Interviewer: The target is a DUF3850 domain-containing protein from Spirosoma, possibly a single domain of it, and the binder is a 69-residue minibinder.

Target: MPEPTPKPRHKLKCLPEFFQEVKAGYKGFECRLNDRNYQVGDELLLEEWSEESGYSGDSVLVDVAYVLPGGQFGIEPGYCVMSIVWSINLDFNKFLYEEGPEHEDGFPITTFCG

Starting binder: SFRAMRKHLSDLLNNLDVNSRRLRSRSLIRRAASLKRRLRRARTYDDLDEIYDDANELLEDVKEAMRAQ

The two are predicted to dock like this:
Amino acid sequence: MPEPTPKPRHKLKCLPEFFQEVKAGYKGFECRLNDRNYQVGDELLLEEWSEESGYSGDSVLVDVAYVLPGGQFGIEPGYCVMSIVWSINLDFNKFLYEEGPEHEDGFPITTFCG
Amino acid sequence: SFRAMRKHLSDLLNNLDVNSRRLRSRSLIRRAASLKRRLRRARTYDDLDEIYDDANELLEDVKEAMRAQ
């Protein structure tokens, strides 16, 4: 019985309007060209990005819970729609170790890493 | 940083609140609200870590309730 392989984590640019809806919990899906053979159990690191501003530095990690292949329901062949939910597996410790120096008055010099 | 960790927790709890309300679950809604109140009072990394552990437990319960729909 073969050991299961670790599920990949895919980095994806996400336009601010859609990113904010995913983060808020209102948008539970992603529709993408399936150039990465997305599978249930894969992780998506959605990175907020726009052509105008580039990466904001904010991100959300989600799990792929279901994959609907394209070529049906008006979805272009080669695309897919993925059901997504927030992932538990985000490494919370990165917030502890990426803190910049703090000022005496309590204003930290903070570097956010997503 | 404390601020970044607090922001991450705030975003997670808002998401859980939205989904708990979509599920119309009074118990999940109350748990999300309680965690939000605890987050507003949090002062230390230990406070945030406790809230994070409880928030992840709530996330699992929300996911399970969603599957039962």

Where do they meet?

Designer: The binder's first and third helices cover a hydrophobic stretch of the target, including Val85, Trp86, Ile88, Phe92, Phe95 and Leu96. The target's Lys23 and an acidic loop from Glu98 to Glu104 also take part. All structures and outcomes here are computed, and none has been measured. Each mutant is made from and compared with the best design so far, the reference.

Interviewer: True or false: the binder mutant Tyr52→Phe and the reference bind about equally?

Designer: True, as predicted, so the reference stays. In the third helix, Tyr52 rests against target Phe92 and hydrogen-bonds to the backbone of target Leu90. Phenylalanine lacks the hydroxyl for that bond, but this mutant cannot be placed reliably, so the tie is hard to interpret.

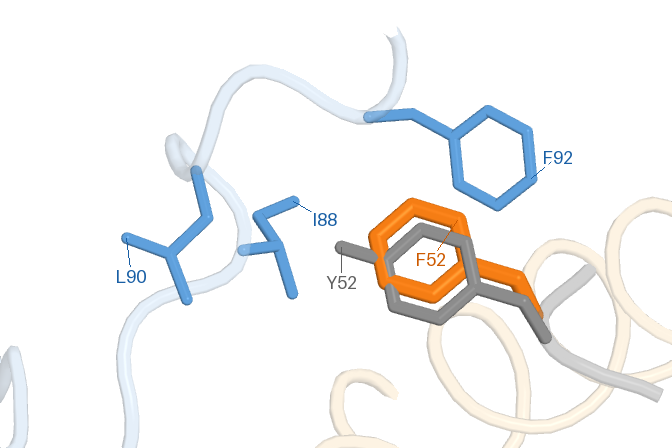
Tyr52→Phe near target Ile88, Leu90 and Phe92, with the old side chain gray, the new one orange and target residues blue. In every panel, a dashed line is a polar contact in that particular model; the discussion ignores those that don't recur across predictions.

Interviewer: Is Asp49→Phe likely to harm binding?

Designer: No, it is predicted to help, and becomes the reference. The aspartate, in the third helix, only grazes target Phe92, whereas the ring lies against target Phe92, Asn93 and Leu96. That largely oily patch probably suits an aromatic group better than a charge.

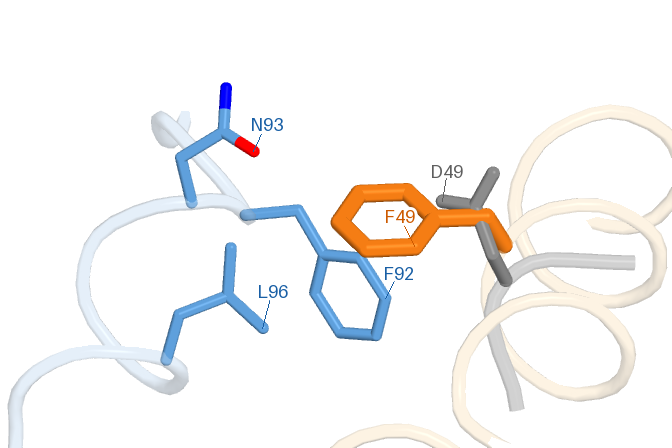
Asp49→Phe with target Phe92, Asn93 and Leu96.

Interviewer: Would Leu12→Val help or hurt?

Designer: Hurt badly, by the prediction. Leu12 reaches from the first helix to target Trp86. The shorter, branched valine may fall short and also favors helices less, though there is no dependable placement to check.

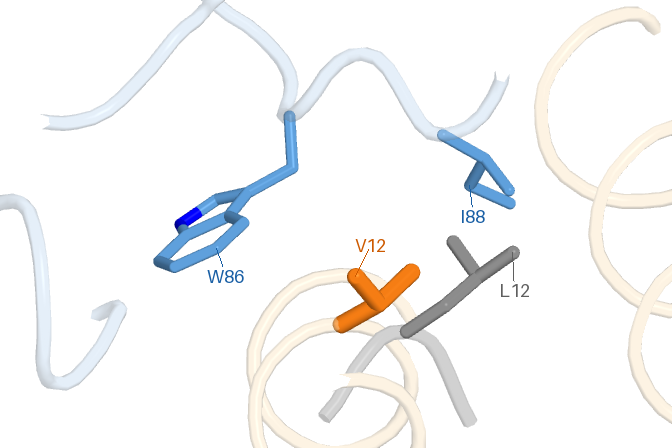
Leu12→Val with target Trp86 and Ile88.

Interviewer: Suppose I claim that Arg3→Asn leaves binding about the same.

Designer: False; predicted binding is worse. Neither side chain holds a steady target contact from this early spot in the first helix. Binder Phe49 loses touch with target Asn93, but the contacts offer no clear cause.

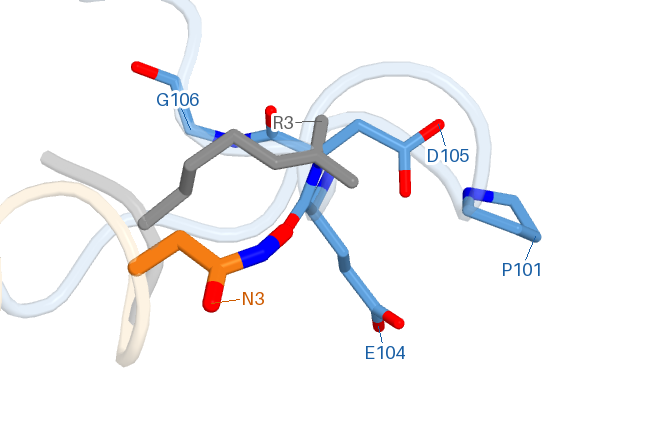
Arg3→Asn with target Pro101, Glu104, Asp105 and Gly106.

Interviewer: With Phe49 in place, is Tyr52→Phe likely to be harmful?

Designer: No, it is predicted to be neutral, and Tyr52 stays. The ring still meets target Phe92. The hydrogen bond to target Leu90 goes, while binder His8 gains contact with that leucine, suggesting the hydroxyl is dispensable.

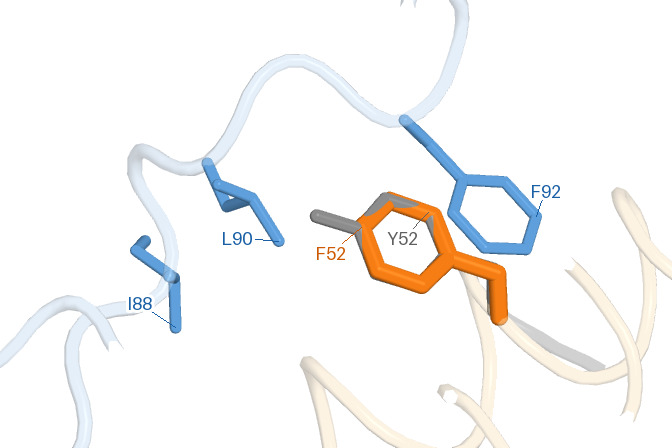
Tyr52→Phe with target Ile88, Leu90 and Phe92.

Interviewer: Does Tyr52→Arg/Leu59→Met help or hurt?

Designer: It hurts predicted binding greatly, and the mutant's position is uncertain. In the reference, Tyr52 covers target Phe92, and Leu59, further along the third helix, covers target Trp86 and Ile88. Either the new charge or the more flexible methionine could disturb that packing.

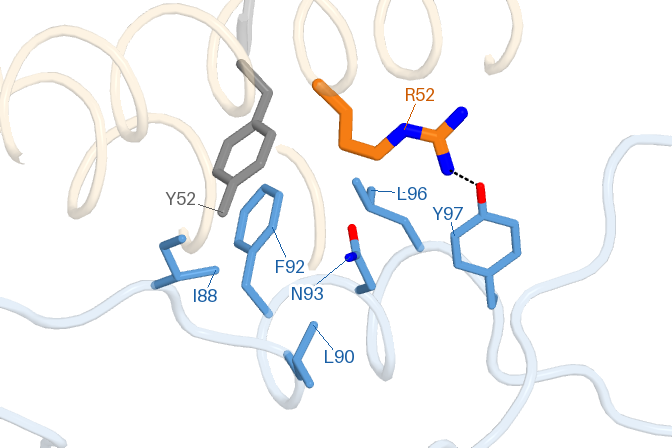
Tyr52→Arg with target residues including Leu90, Phe92 and Asn93.

Interviewer: True or false: Leu59→Phe binds about as well as the reference?

Designer: False; it is predicted to bind far worse. Leucine fits against target Trp86 and Ile88, where a rigid ring may be too bulky. No trustworthy arrangement emerges to confirm that.

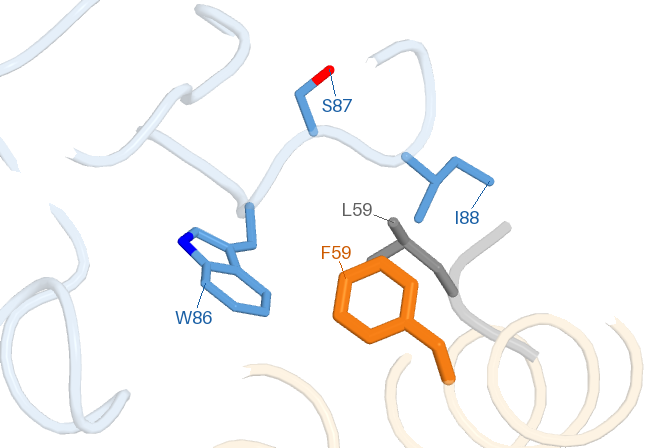
Leu59→Phe with target Trp86, Ser87 and Ile88.

Interviewer: Is Asp11→Gln likely to do harm?

Designer: Yes, severe harm is predicted. Asp11, in the first helix, forms a salt bridge with target Lys23, although it also sits near target Asp58. Neutral glutamine cannot keep that charge pairing, which may be why the mutant finds no convincing fit.

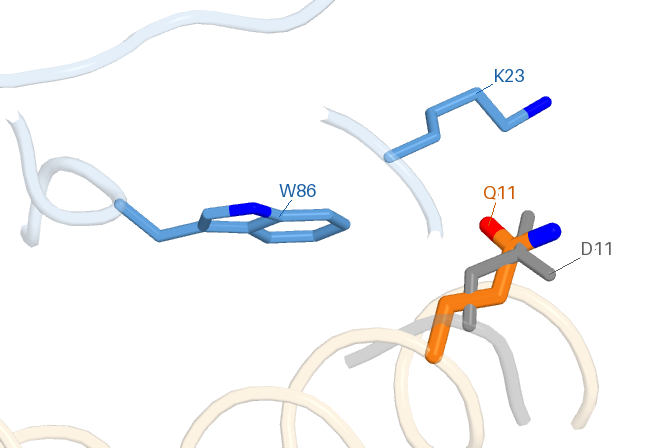
Asp11→Gln with target Lys23 and Trp86.

Interviewer: Would Met5→Phe strengthen or weaken the interaction?

Designer: Weaken it, in the model. From the first helix, Met5 touches target Phe92, Phe95 and Leu96, but the ring misses Leu96. Binder Leu9, Phe49 and Tyr52 also lose contacts, so a flexible chain seems to fit this cluster better.

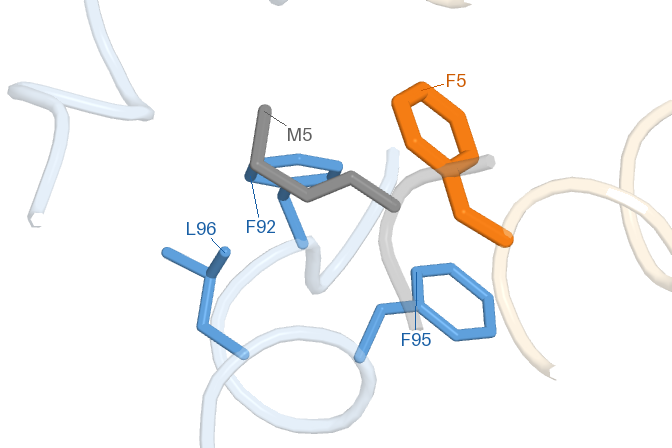
Met5→Phe with target Phe92, Phe95 and Leu96.

Interviewer: Is it true that Ser1→Asn binds about like the reference?

Designer: No, it is computed to bind worse. At the binder's tip, Ser1 makes backbone hydrogen bonds with target Phe95 and Glu98. Asparagine keeps only the Phe95 link, perhaps because a larger side chain shifts the backbone.

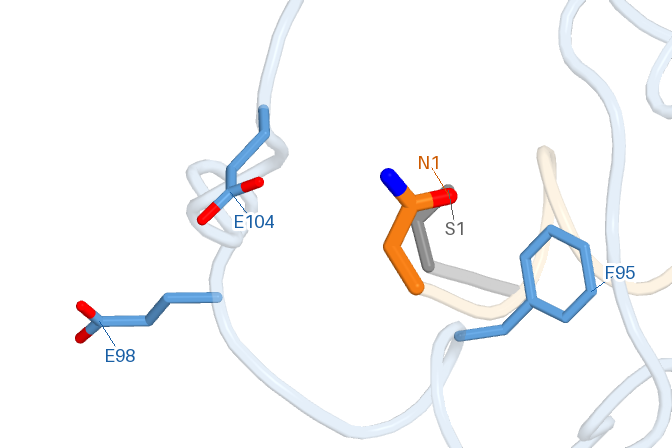
Ser1→Asn with target Phe95, Glu98 and Glu104.

Interviewer: Should I expect Lys63→Arg to be harmful?

Designer: No, a large gain is predicted, and this becomes the reference. Late in the third helix, both residues form a salt bridge with target Asp63, touch target Val85 and hydrogen-bond to the backbone of target Trp86, so the local contacts don't explain it. Elsewhere, binder Arg3, Lys7 and His8 pick up target Gly100, Pro101 and Leu90 respectively, which may contribute, while binder Asn56 eases off target Ile88.

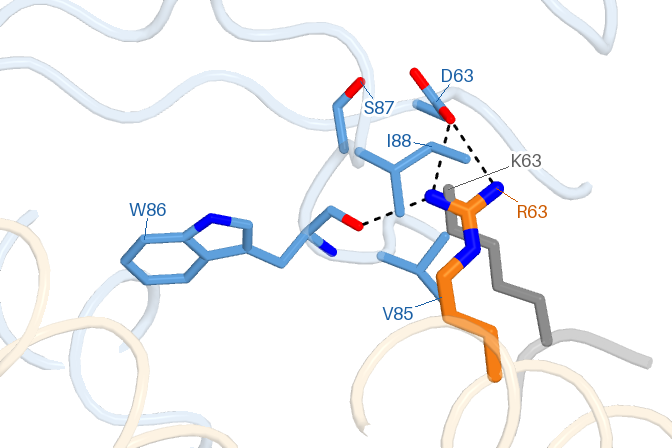
Lys63→Arg with target Asp63, Val85 and Trp86.

Interviewer: Would Leu9→Ala/Met66→Val help or hurt?

Designer: Hurt considerably, the prediction says, leaving the binding geometry unresolved. Leu9 in the first helix leans on target Phe92, while Met66 in the third just brushes target Val85. Trimming the leucine could leave a gap, but neither mutation is isolated.

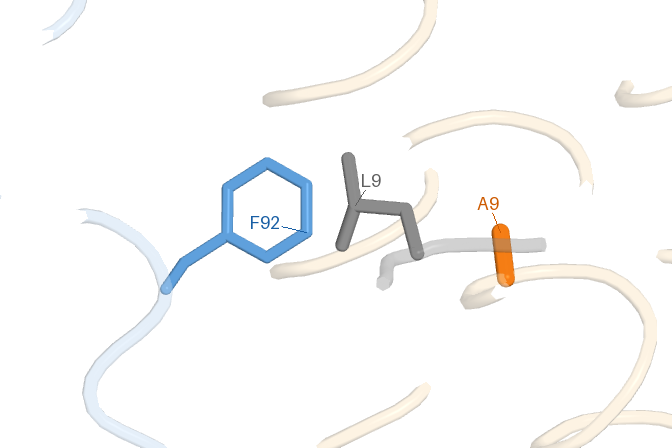
Leu9→Ala with target Phe92.

Interviewer: My claim is that Asn56→Trp makes little difference. True?

Designer: False; modelled binding falls. Asparagine, in the third helix, hardly reaches target Ile88, while tryptophan bonds to its backbone and contacts target Leu90. However, binder Ser1 loses hydrogen bonds to target Leu96 and Glu98, which may outweigh the local gains.

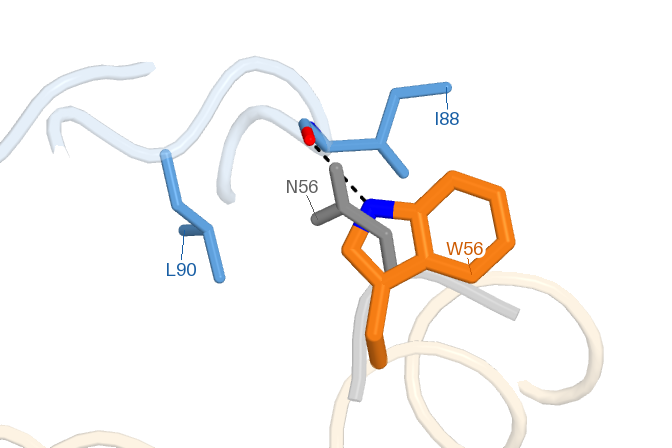
Asn56→Trp with target Ile88 and Leu90.

Interviewer: Is Leu59→Met alone likely to be harmful?

Designer: Yes, predicted binding is far worse. Methionine still meets target Trp86 and Ile88, but binder Ser1 loses some hydrogen bonding and binder Arg3 leaves target Gly100. Leucine's exact shape may help seat the whole binder.

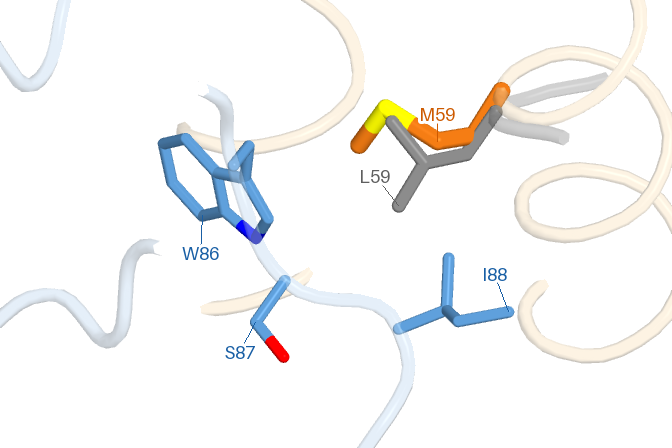
Leu59→Met with target Trp86, Ser87 and Ile88.

Interviewer: Does Ser1→Arg/Phe49→Ile help or hurt?

Designer: It hurts sharply in the prediction. Ser1 hydrogen-bonds to the target backbone at Phe95, Leu96, Glu98 and Gly100, whereas arginine merely skims target Tyr97. Isoleucine reduces Phe49's broad packing to a faint touch on target Phe92. Both losses could matter.

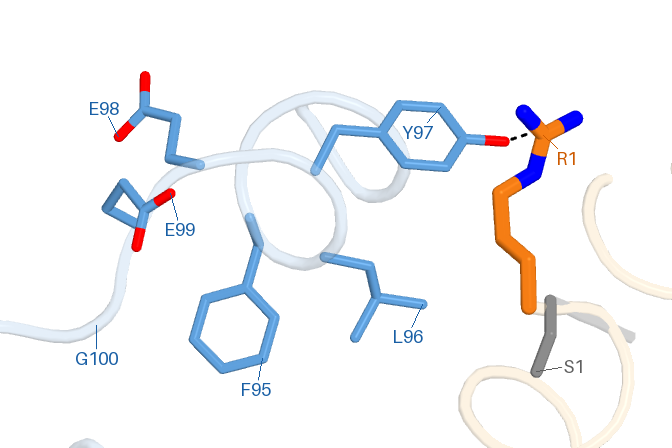
Ser1→Arg with target Phe95 through Gly100.

Interviewer: True or false: with Arg63 present, Arg3→Asn matches the reference?

Designer: False; it is expected to bind worse. Arg3 now lies against target Gly100, and asparagine makes no lasting contact. Binder Ser1 also loses bonds to target Leu96 and Glu98. Attraction between arginine and the acidic loop might account for both results at this position.

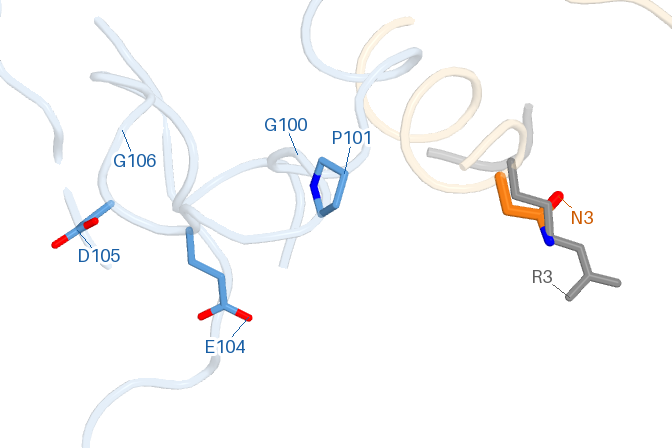
Arg3→Asn with target Gly100, Pro101 and Glu104.

Interviewer: Is Ser1→Lys/Val18→Tyr likely to damage binding?

Designer: Yes, a large loss is predicted, with no reliable structure for the complex. Ser1 bonds closely to the target backbone, and Val18, in the first helix, sits against target Gly25 and Tyr26. Either larger replacement might crowd its site.

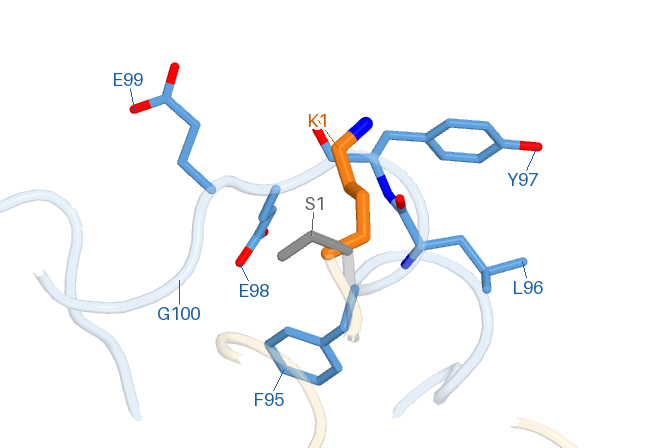
Ser1→Lys, with the mutant laid onto the reference's pose, beside target Phe95 through Gly100.

Interviewer: Would Ser20→Ala help or hurt?

Designer: Neither, really, as computed, so the reference stays. Neither residue engages the target consistently from this first-helix position. Binder Asn56 regains contact with target Ile88, to no evident benefit.

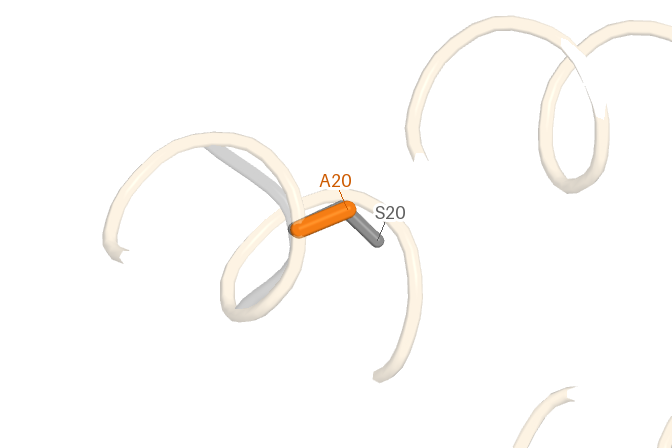
Ser20→Ala, with no target residue close enough to draw.

Interviewer: True or false: Tyr52→Asn/Arg63→His and the reference bind about equally?

Designer: False; the mutant is predicted to bind better and becomes the reference. Asn52 still touches target Phe92 but drops the bond to target Leu90. His63 keeps the contacts with target Val85 and Trp86, without the salt bridge to target Asp63. Binder His8 leaves target Leu90, while binder Leu48 newly reaches target Phe92. That repacking may help, but neither mutation can be credited alone.

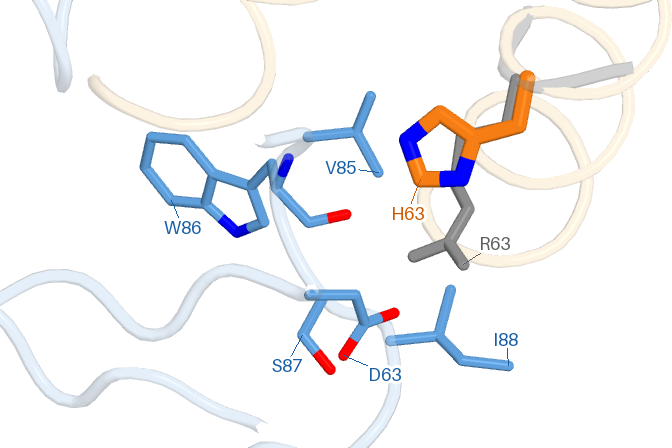
Arg63→His with target Asp63, Val85 and Trp86.

Interviewer: Which design is best overall?

Designer: That one, predicted to bind far better than the start, with a confidently modelled interface. Its net mutations are Asp49→Phe/Tyr52→Asn/Lys63→His.

Final binder: SFRAMRKHLSDLLNNLDVNSRRLRSRSLIRRAASLKRRLRRARTYDDLFEINDDANELLEDVHEAMRAQ

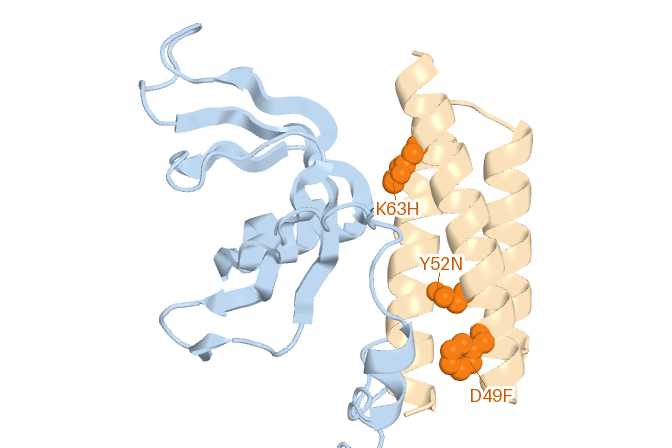
The final complex, with the target pale blue, the binder pale orange and side chains that differ from the start as orange spheres.

Interviewer: So what does this target want from a binder?

Designer: The predictions favor closely fitted hydrophobic side chains: binder Leu12 and Leu59 at target Trp86, and flexible Met5, Leu9 and aromatic Phe49 from the binder around target Phe92. At the edges, they favor an acidic binder residue 11 facing target Lys23, with the binder's small Ser1 and positive Arg3 by the acidic loop, where Arg3 ends up paired with target Glu104.

Binder position 63 appears to need a side chain that meets target Val85 and hydrogen-bonds to the backbone of target Trp86. Its salt bridge and the ring at binder position 52 are dispensable, at least when replaced together. The predictions argue against enlarging the binder's Ser1, neutralizing its Asp11, reshaping its leucines at target Trp86, or adding bulk that gains local contacts at the expense of others.